# Shaping a nanobody against an N-acetyltransferase from Oceanospirillales

A protein surface that mixes charged, polar and greasy groups poses a problem of matching: a binder must cover the hydrocarbon without stranding the polar groups, which give up water when buried. The site considered here, on the [ribosomal protein bS18]-alanine N-acetyltransferase of Oceanospirillales, is such a surface, assembled from helix, strand and loop. The binder is a nanobody of 125 residues. All structures and effects on binding are computed estimates, untested by experiment.

Target sequence: MPIRLMQEEDLAAVMINENAAYDFPWSSSIMASNQKRHYCVVFEAAADSENAGEVLGHAILSTVVDEASVLNIAVSPKAQRQRVGYQLMDDILQYAGSRNCIEVFLEVRESNRPAFTMYHQFGFNEVGVRNNYYPSHQGRENAILLACYL

Starting nanobody: QVQLVESGGGVVQTGDSLMLSCTVSGHIGSVKALGWFRQTPRKQREFVAAIRRYRDDTIYGNSVKGRFTVSRDNAKNMVYLRMNSLKPEDTAVYFCAVSLDGRILSSSPSAYVYWGQGTQVTVSS

Modelled complex:
Amino acid sequence: MPIRLMQEEDLAAVMINENAAYDFPWSSSIMASNQKRHYCVVFEAAADSENAGEVLGHAILSTVVDEASVLNIAVSPKAQRQRVGYQLMDDILQYAGSRNCIEVFLEVRESNRPAFTMYHQFGFNEVGVRNNYYPSHQGRENAILLACYL
Amino acid sequence: QVQLVESGGGVVQTGDSLMLSCTVSGHIGSVKALGWFRQTPRKQREFVAAIRRYRDDTIYGNSVKGRFTVSRDNAKNMVYLRMNSLKPEDTAVYFCAVSLDGRILSSSPSAYVYWGQGTQVTVSS
């Protein structure tokens, strides 16, 4: 399948994807630190596709004891209709399960309706709200804390 | 919606082995457990085996322990039931089912929300 472990050599392409996917992306140094510390994967475009060899998405998952957290999940704007986010989520949930995690957490912008749809499809439910957590062009925005059992 | 299609059923002899397959499609991210049940006429569905989709936990019904093995291939969205040392008592329609509950791996039919149409297994004497 097109998902593989993120390597140090991927960081430049990952940062292109990160910057394209988010108004408020992680910095290169934060991404590099996370690549060394956590389970990190990229979605690479198929060899016979228009974007052959490109990084179309990435995901970062931390695991601590029996809990996992999705720290970052990003999909290239050019690949929105290819279910890249769905495949990335499925992969990191399988990894979490292989590490004996029983529960997975994530935070998402209150306004990010497409992400909510995908997360609900995976059984994530709201467990909290962090007021004014995320920066936005109009001040700050709430984060919704979601969790699912494996 | 999740759709399930069983295959691999048939007529075999006592002592034979058989492997059933179940293809899982649709909103598969919501699936937390995959189970096998079986039913004979005029009886309640009997629990056979179940496996978690994301974790490796399995459970088996008492009548099949040691003879049957449940497994899965998440890359192909398949769940399998390998049935060894088959007996006439194993004759039944076998159903694949899924549960959306990640908290408990259950042997109860009421915990499973989507079901296949079943595949017949007949074990001759």

Numbering runs sequentially along each chain and follows no antibody scheme. Each trial mutates the best design so far and is judged against it.

## G102N

Nanobody G102, in CDR3, only grazes target Y149 and L150. What G102N produces is much weaker predicted binding. The asparagine finds no stable contact, and nanobody R52 loses its hydrogen bond to the backbone of target L150. The position may lack room for a side chain, or need a backbone shape that glycine adopts easily. The glycine stays.

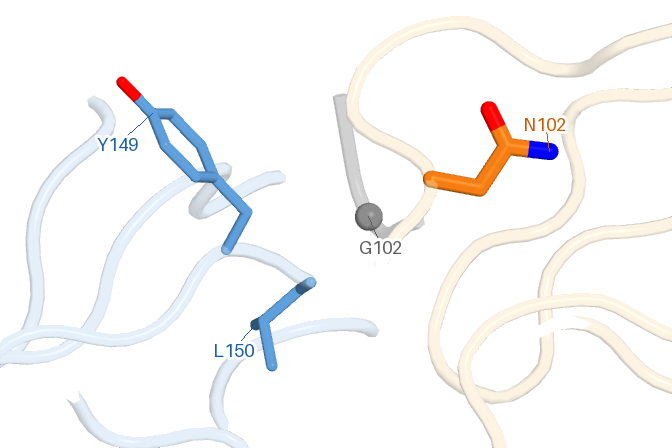
G102N beside target Y149 and L150, with the old side chain gray, the new one orange and target residues blue, as in all close-ups. These views use one predicted model apiece and draw its polar contacts as dashes; the text counts only contacts that most of the models share.

## R55A

R55, in the nanobody's CDR2, packs against target I102 and L150. For the R55A variant, the predicted strength of binding shrinks sharply. Alanine holds neither contact. Arginine's long hydrocarbon stem probably covers these nonpolar residues at a distance that a methyl group cannot span, and R55 is retained.

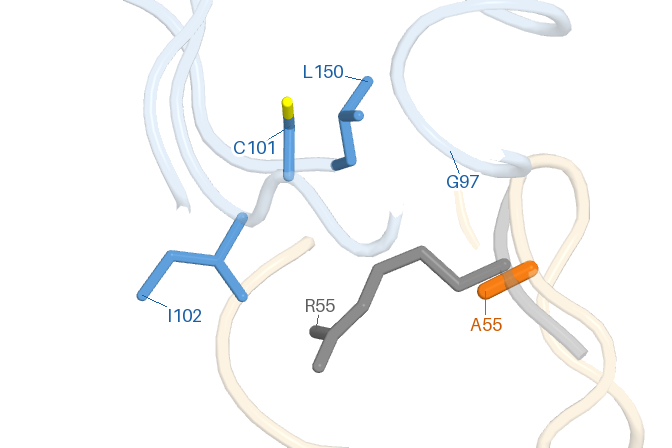
R55A with target G97, C101, I102 and L150.

## S30G

Nanobody S30, in CDR1, brushes target Q121. The model marks variant S30G as affinity-enhancing. G30 forms a backbone-to-backbone hydrogen bond with Q121, which suggests that the loop settles more favorably without the serine. This becomes the best design so far.

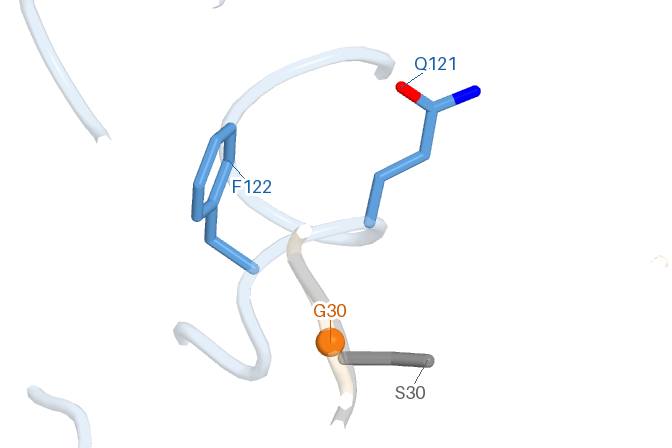
S30G with target Q121 and F122.

## R52A

In this design, R52 of CDR2 makes only marginal contact with target L150. R52A is predicted to weaken binding. The alanine has no lasting contact with the target. L150 ends the target sequence, and the arginine's hydrogen bond to its backbone in the starting design hints at a useful polar role there. R52 is kept.

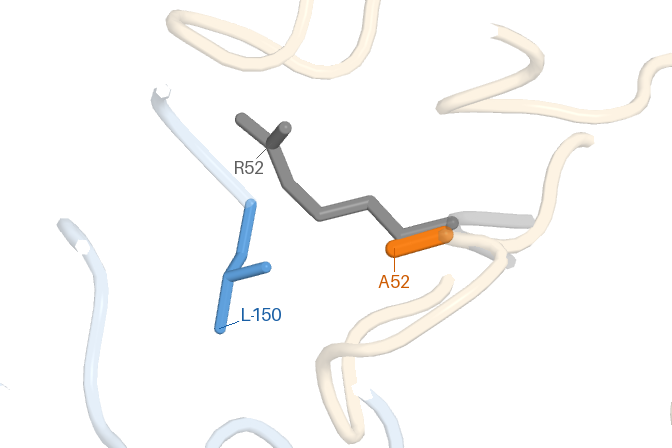
R52A beside target L150.

## G102D

G102D places an acid at the CDR3 glycine that skirts target Y149 and L150. The computed result is much weaker binding. The variant cannot be placed on the target with confidence, so its contacts are unknown. Since neutral asparagine also fares badly, crowding or backbone strain is a likelier shared cause than charge. The mutation is discarded.

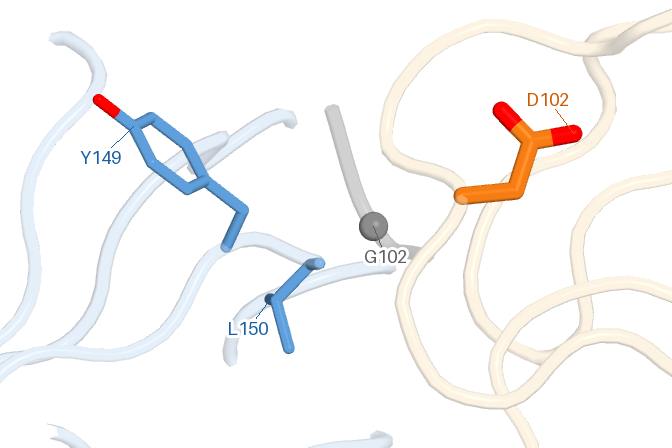
G102D laid onto the earlier design's pose, with target Y149 and L150.

## G30L

Nanobody G30 meets target Q121 through their backbone hydrogen bond. For the G30L variant, the modeled strength of binding persists. Leucine preserves the bond and packs against Q121, while framework N74 gains a hydrogen bond to target Q94, all without net benefit. The earlier gain therefore seems not to depend on glycine's smallness or flexibility. G30 remains.

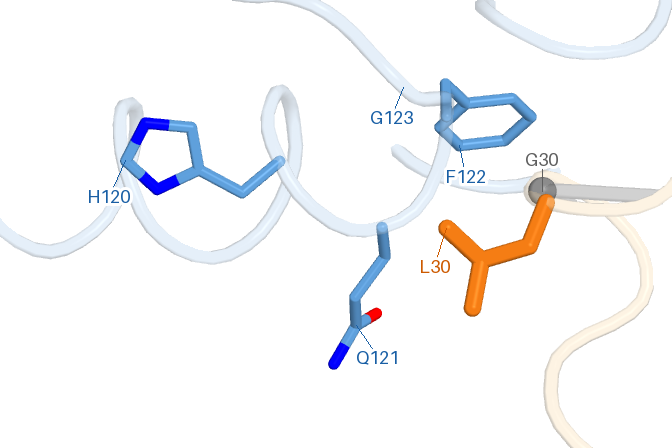
G30L with target H120, Q121, F122 and G123.

## Y54W

Y54, in CDR2, hydrogen-bonds to target D90 and packs against L93, Q94 and L150. Variant Y54W is predicted to be affinity-lowering. Tryptophan touches all four residues but loses the hydrogen bond to D90, while nanobody N74 gains one to Q94. The larger double ring probably fits this space less comfortably, and tyrosine is kept.

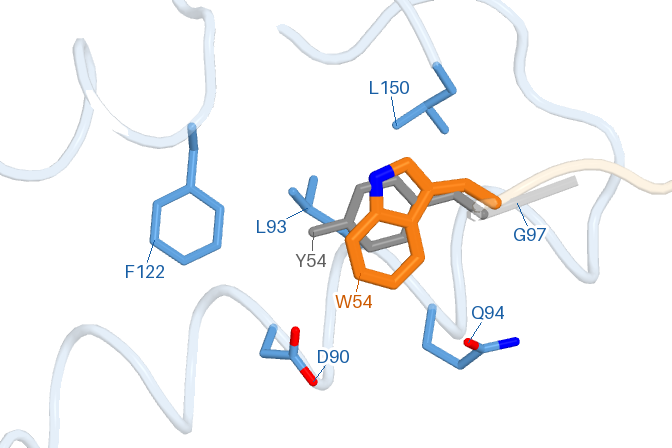
Y54W with target D90, L93, Q94, G97, F122 and L150.

## L105I

L105, in CDR3, has no persistent contact with the target. L105I has essentially no effect on predicted binding. Isoleucine likewise stays clear, so exchanging these isomers presumably leaves the interface undisturbed. The mutation is not carried forward.

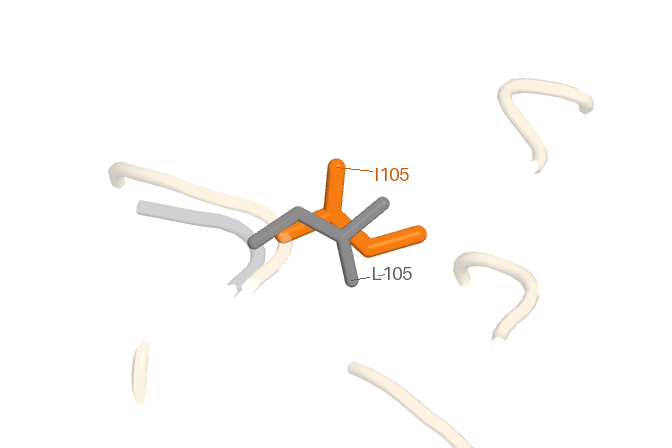
L105I, with no target residue near enough to be drawn.

## I28V

I28, in CDR1, makes a backbone hydrogen bond to target Y86. What I28V produces, by the model's estimate, is about the same binding. Valine has no consistent contact with the target, suggesting that the lost bond contributes little. I28 stays.

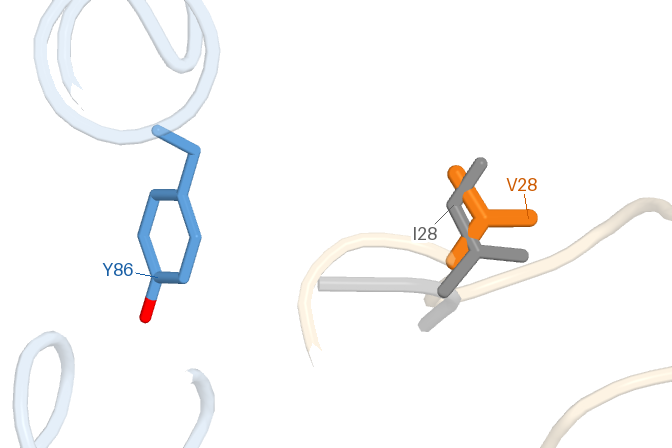
I28V beside target Y86.

## Y54D

Y54D replaces the nanobody tyrosine that bonds to target D90 and lies against L93, Q94 and L150. For this variant, the expected strength of binding falls steeply. No reliable pose emerges. Aspartate would remove the ring and put a negative charge near both D90 and two leucines, a plausible double penalty. Y54 is retained.

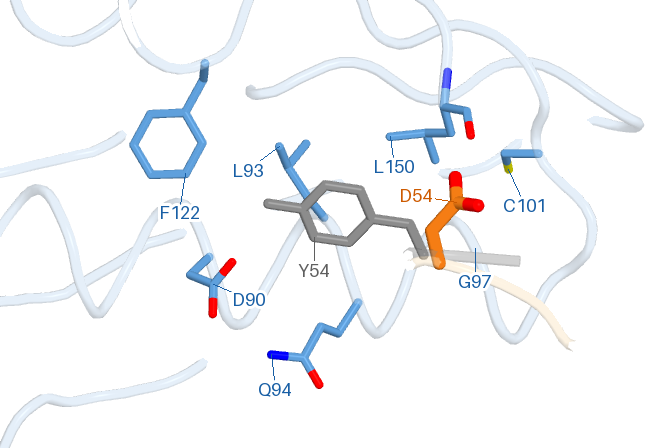
Y54D laid onto the earlier design's pose, with target D90, L93, Q94 and L150 among the residues drawn.

## G29Y

G29, in CDR1, offers target Y86 a backbone hydrogen bond. Variant G29Y is computed to be affinity-enhancing. The tyrosine packs against target Y86, D90 and F122, and nanobody H27 now also rests on Y86. A broad ring probably covers an aromatic patch that glycine leaves bare. The design carrying S30G+G29Y becomes the best so far.

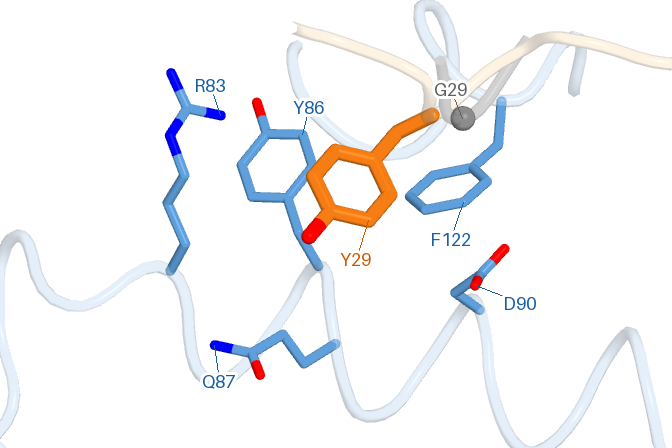
G29Y with target R83, Y86, Q87, D90 and F122.

## Y54S

Y54S substitutes a small alcohol for the nanobody tyrosine, which still contacts target D90, L93, Q94 and L150. The mutation weakens predicted binding. Serine hydrogen-bonds to Q94 and touches L150 but gives up D90 and L93. Nanobody R55 gains contact with target G97, and the G30 backbone bond to Q121, missing from the best design so far, returns. These additions apparently cannot replace the ring's packing, so Y54 stays.

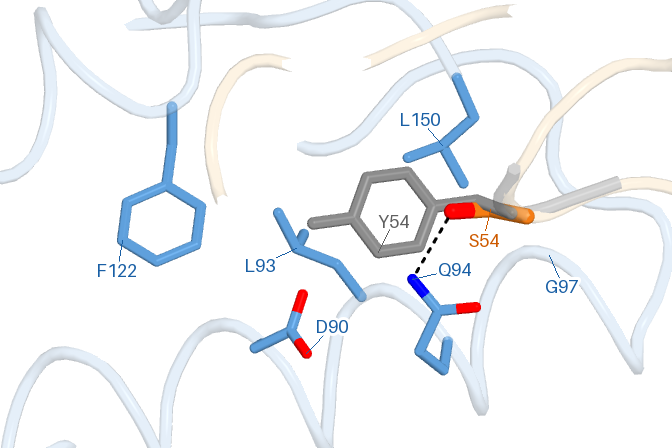
Y54S with target D90, L93, Q94, G97, F122 and L150.

## Y29W

Nanobody Y29 lies against target Y86, D90 and F122. Y29W yields roughly unaltered binding in the model. Tryptophan reaches the same three residues, so this patch seems to accept either aromatic side chain without rewarding extra size. Y29 is kept.

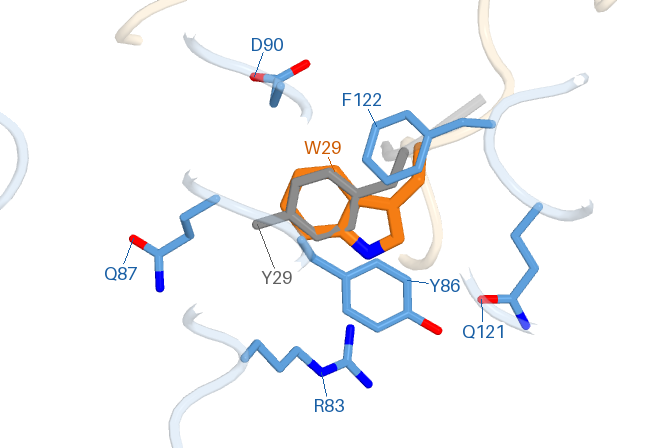
Y29W with target R83, Y86, Q87, D90, Q121 and F122.

## R103S

R103, in CDR3, packs against target Y149. For the R103S variant, the predicted strength of binding holds about level. Serine also touches Y149, which suggests that the contact needs neither arginine's length nor its charge. The mutation is not adopted.

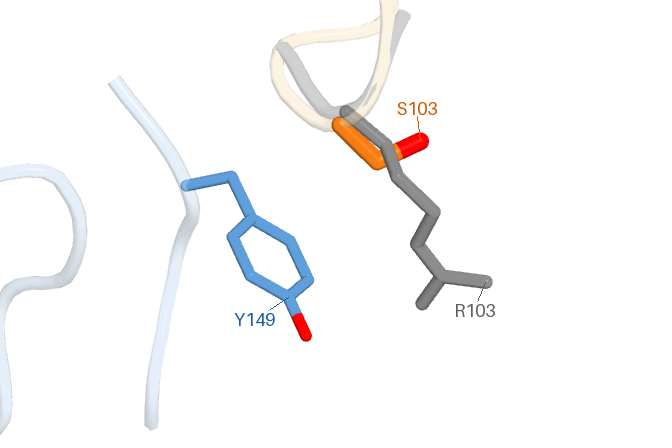
R103S beside target Y149.

## Y54F

Y54F removes the hydroxyl from the nanobody tyrosine that bonds to target D90 and rests on L93, Q94 and L150. The model classes this variant as affinity-preserving. Phenylalanine keeps the packing but not the bond to D90, and nanobody G30 regains its backbone bond to Q121. Read alongside tryptophan, aspartate and serine, this suggests that a six-membered ring matters more here than the hydroxyl. Y54 remains.

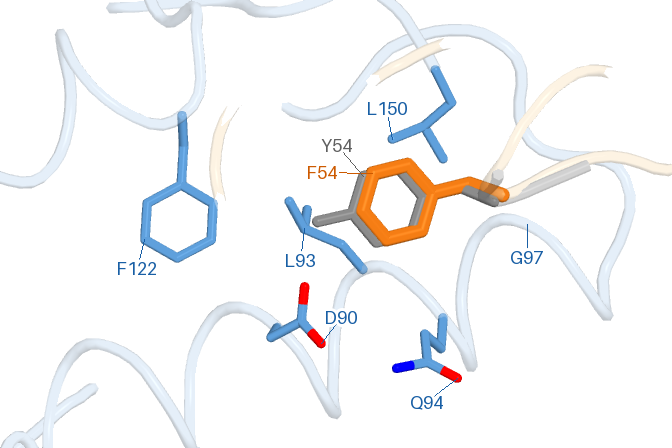
Y54F with target D90, L93, Q94, G97, F122 and L150.

## Y29L

Y29L puts an aliphatic side chain in place of the nanobody ring that contacts target Y86, D90 and F122. It is expected to weaken binding. Leucine packs against Y86, Q121 and F122 but leaves D90, and nanobody H27 loses its packing on Y86, although the G30 bond to Q121 reappears. A flat ring probably covers this patch better than a branched chain does. The mutation is set aside.

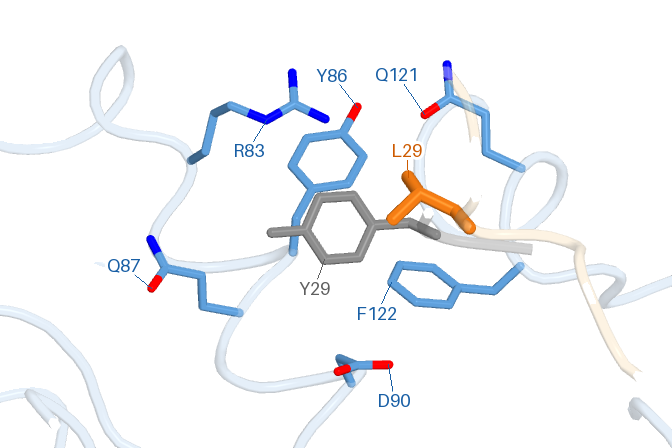
Y29L with target R83, Y86, Q87, D90, Q121 and F122.

## The resulting design and what the target wants

The best design overall carries S30G+G29Y. Its interface is modeled with confidence, and its predicted binding is much stronger than that of the starting nanobody.

Final nanobody: QVQLVESGGGVVQTGDSLMLSCTVSGHIYGVKALGWFRQTPRKQREFVAAIRRYRDDTIYGNSVKGRFTVSRDNAKNMVYLRMNSLKPEDTAVYFCAVSLDGRILSSSPSAYVYWGQGTQVTVSS

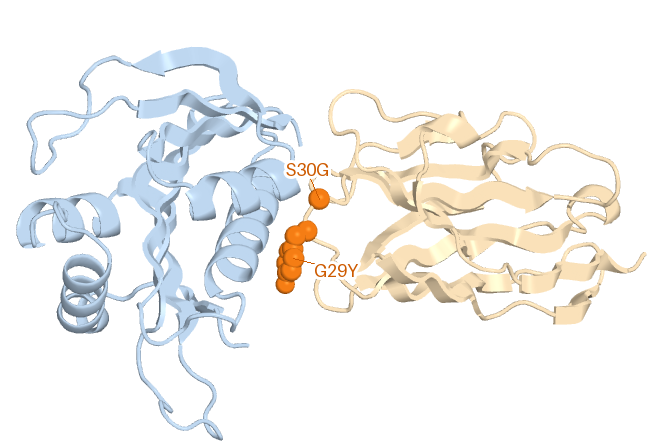
The whole final complex, with the target pale blue, the binder pale orange and the side chains that differ from the start as orange spheres.

The predictions favor two aromatic anchors on the nanobody: tyrosine or tryptophan at position 29, against target Y86, D90 and F122, and tyrosine or phenylalanine at 54, against target L93, Q94 and L150. They also favor long arginines over alanine at 52 and 55, near target L150, and glycine at 102. At position 30, glycine does better than serine and leucine matches glycine, while the substitutions tried at 28, 103 and 105 make little difference.

Polar contacts surround these anchors, though none of the following is tested by mutation. Nanobody R53 forms a salt bridge with target D90, nanobody K32 bonds to the backbone of target F122 and Y149, and nanobody H27 bonds to target R83 and Q121.

The predictions argue most strongly against asparagine or aspartate at 102, alanine at 55 and aspartate at 54. They also disfavor tryptophan or serine at 54, alanine at 52, and glycine or leucine at 29.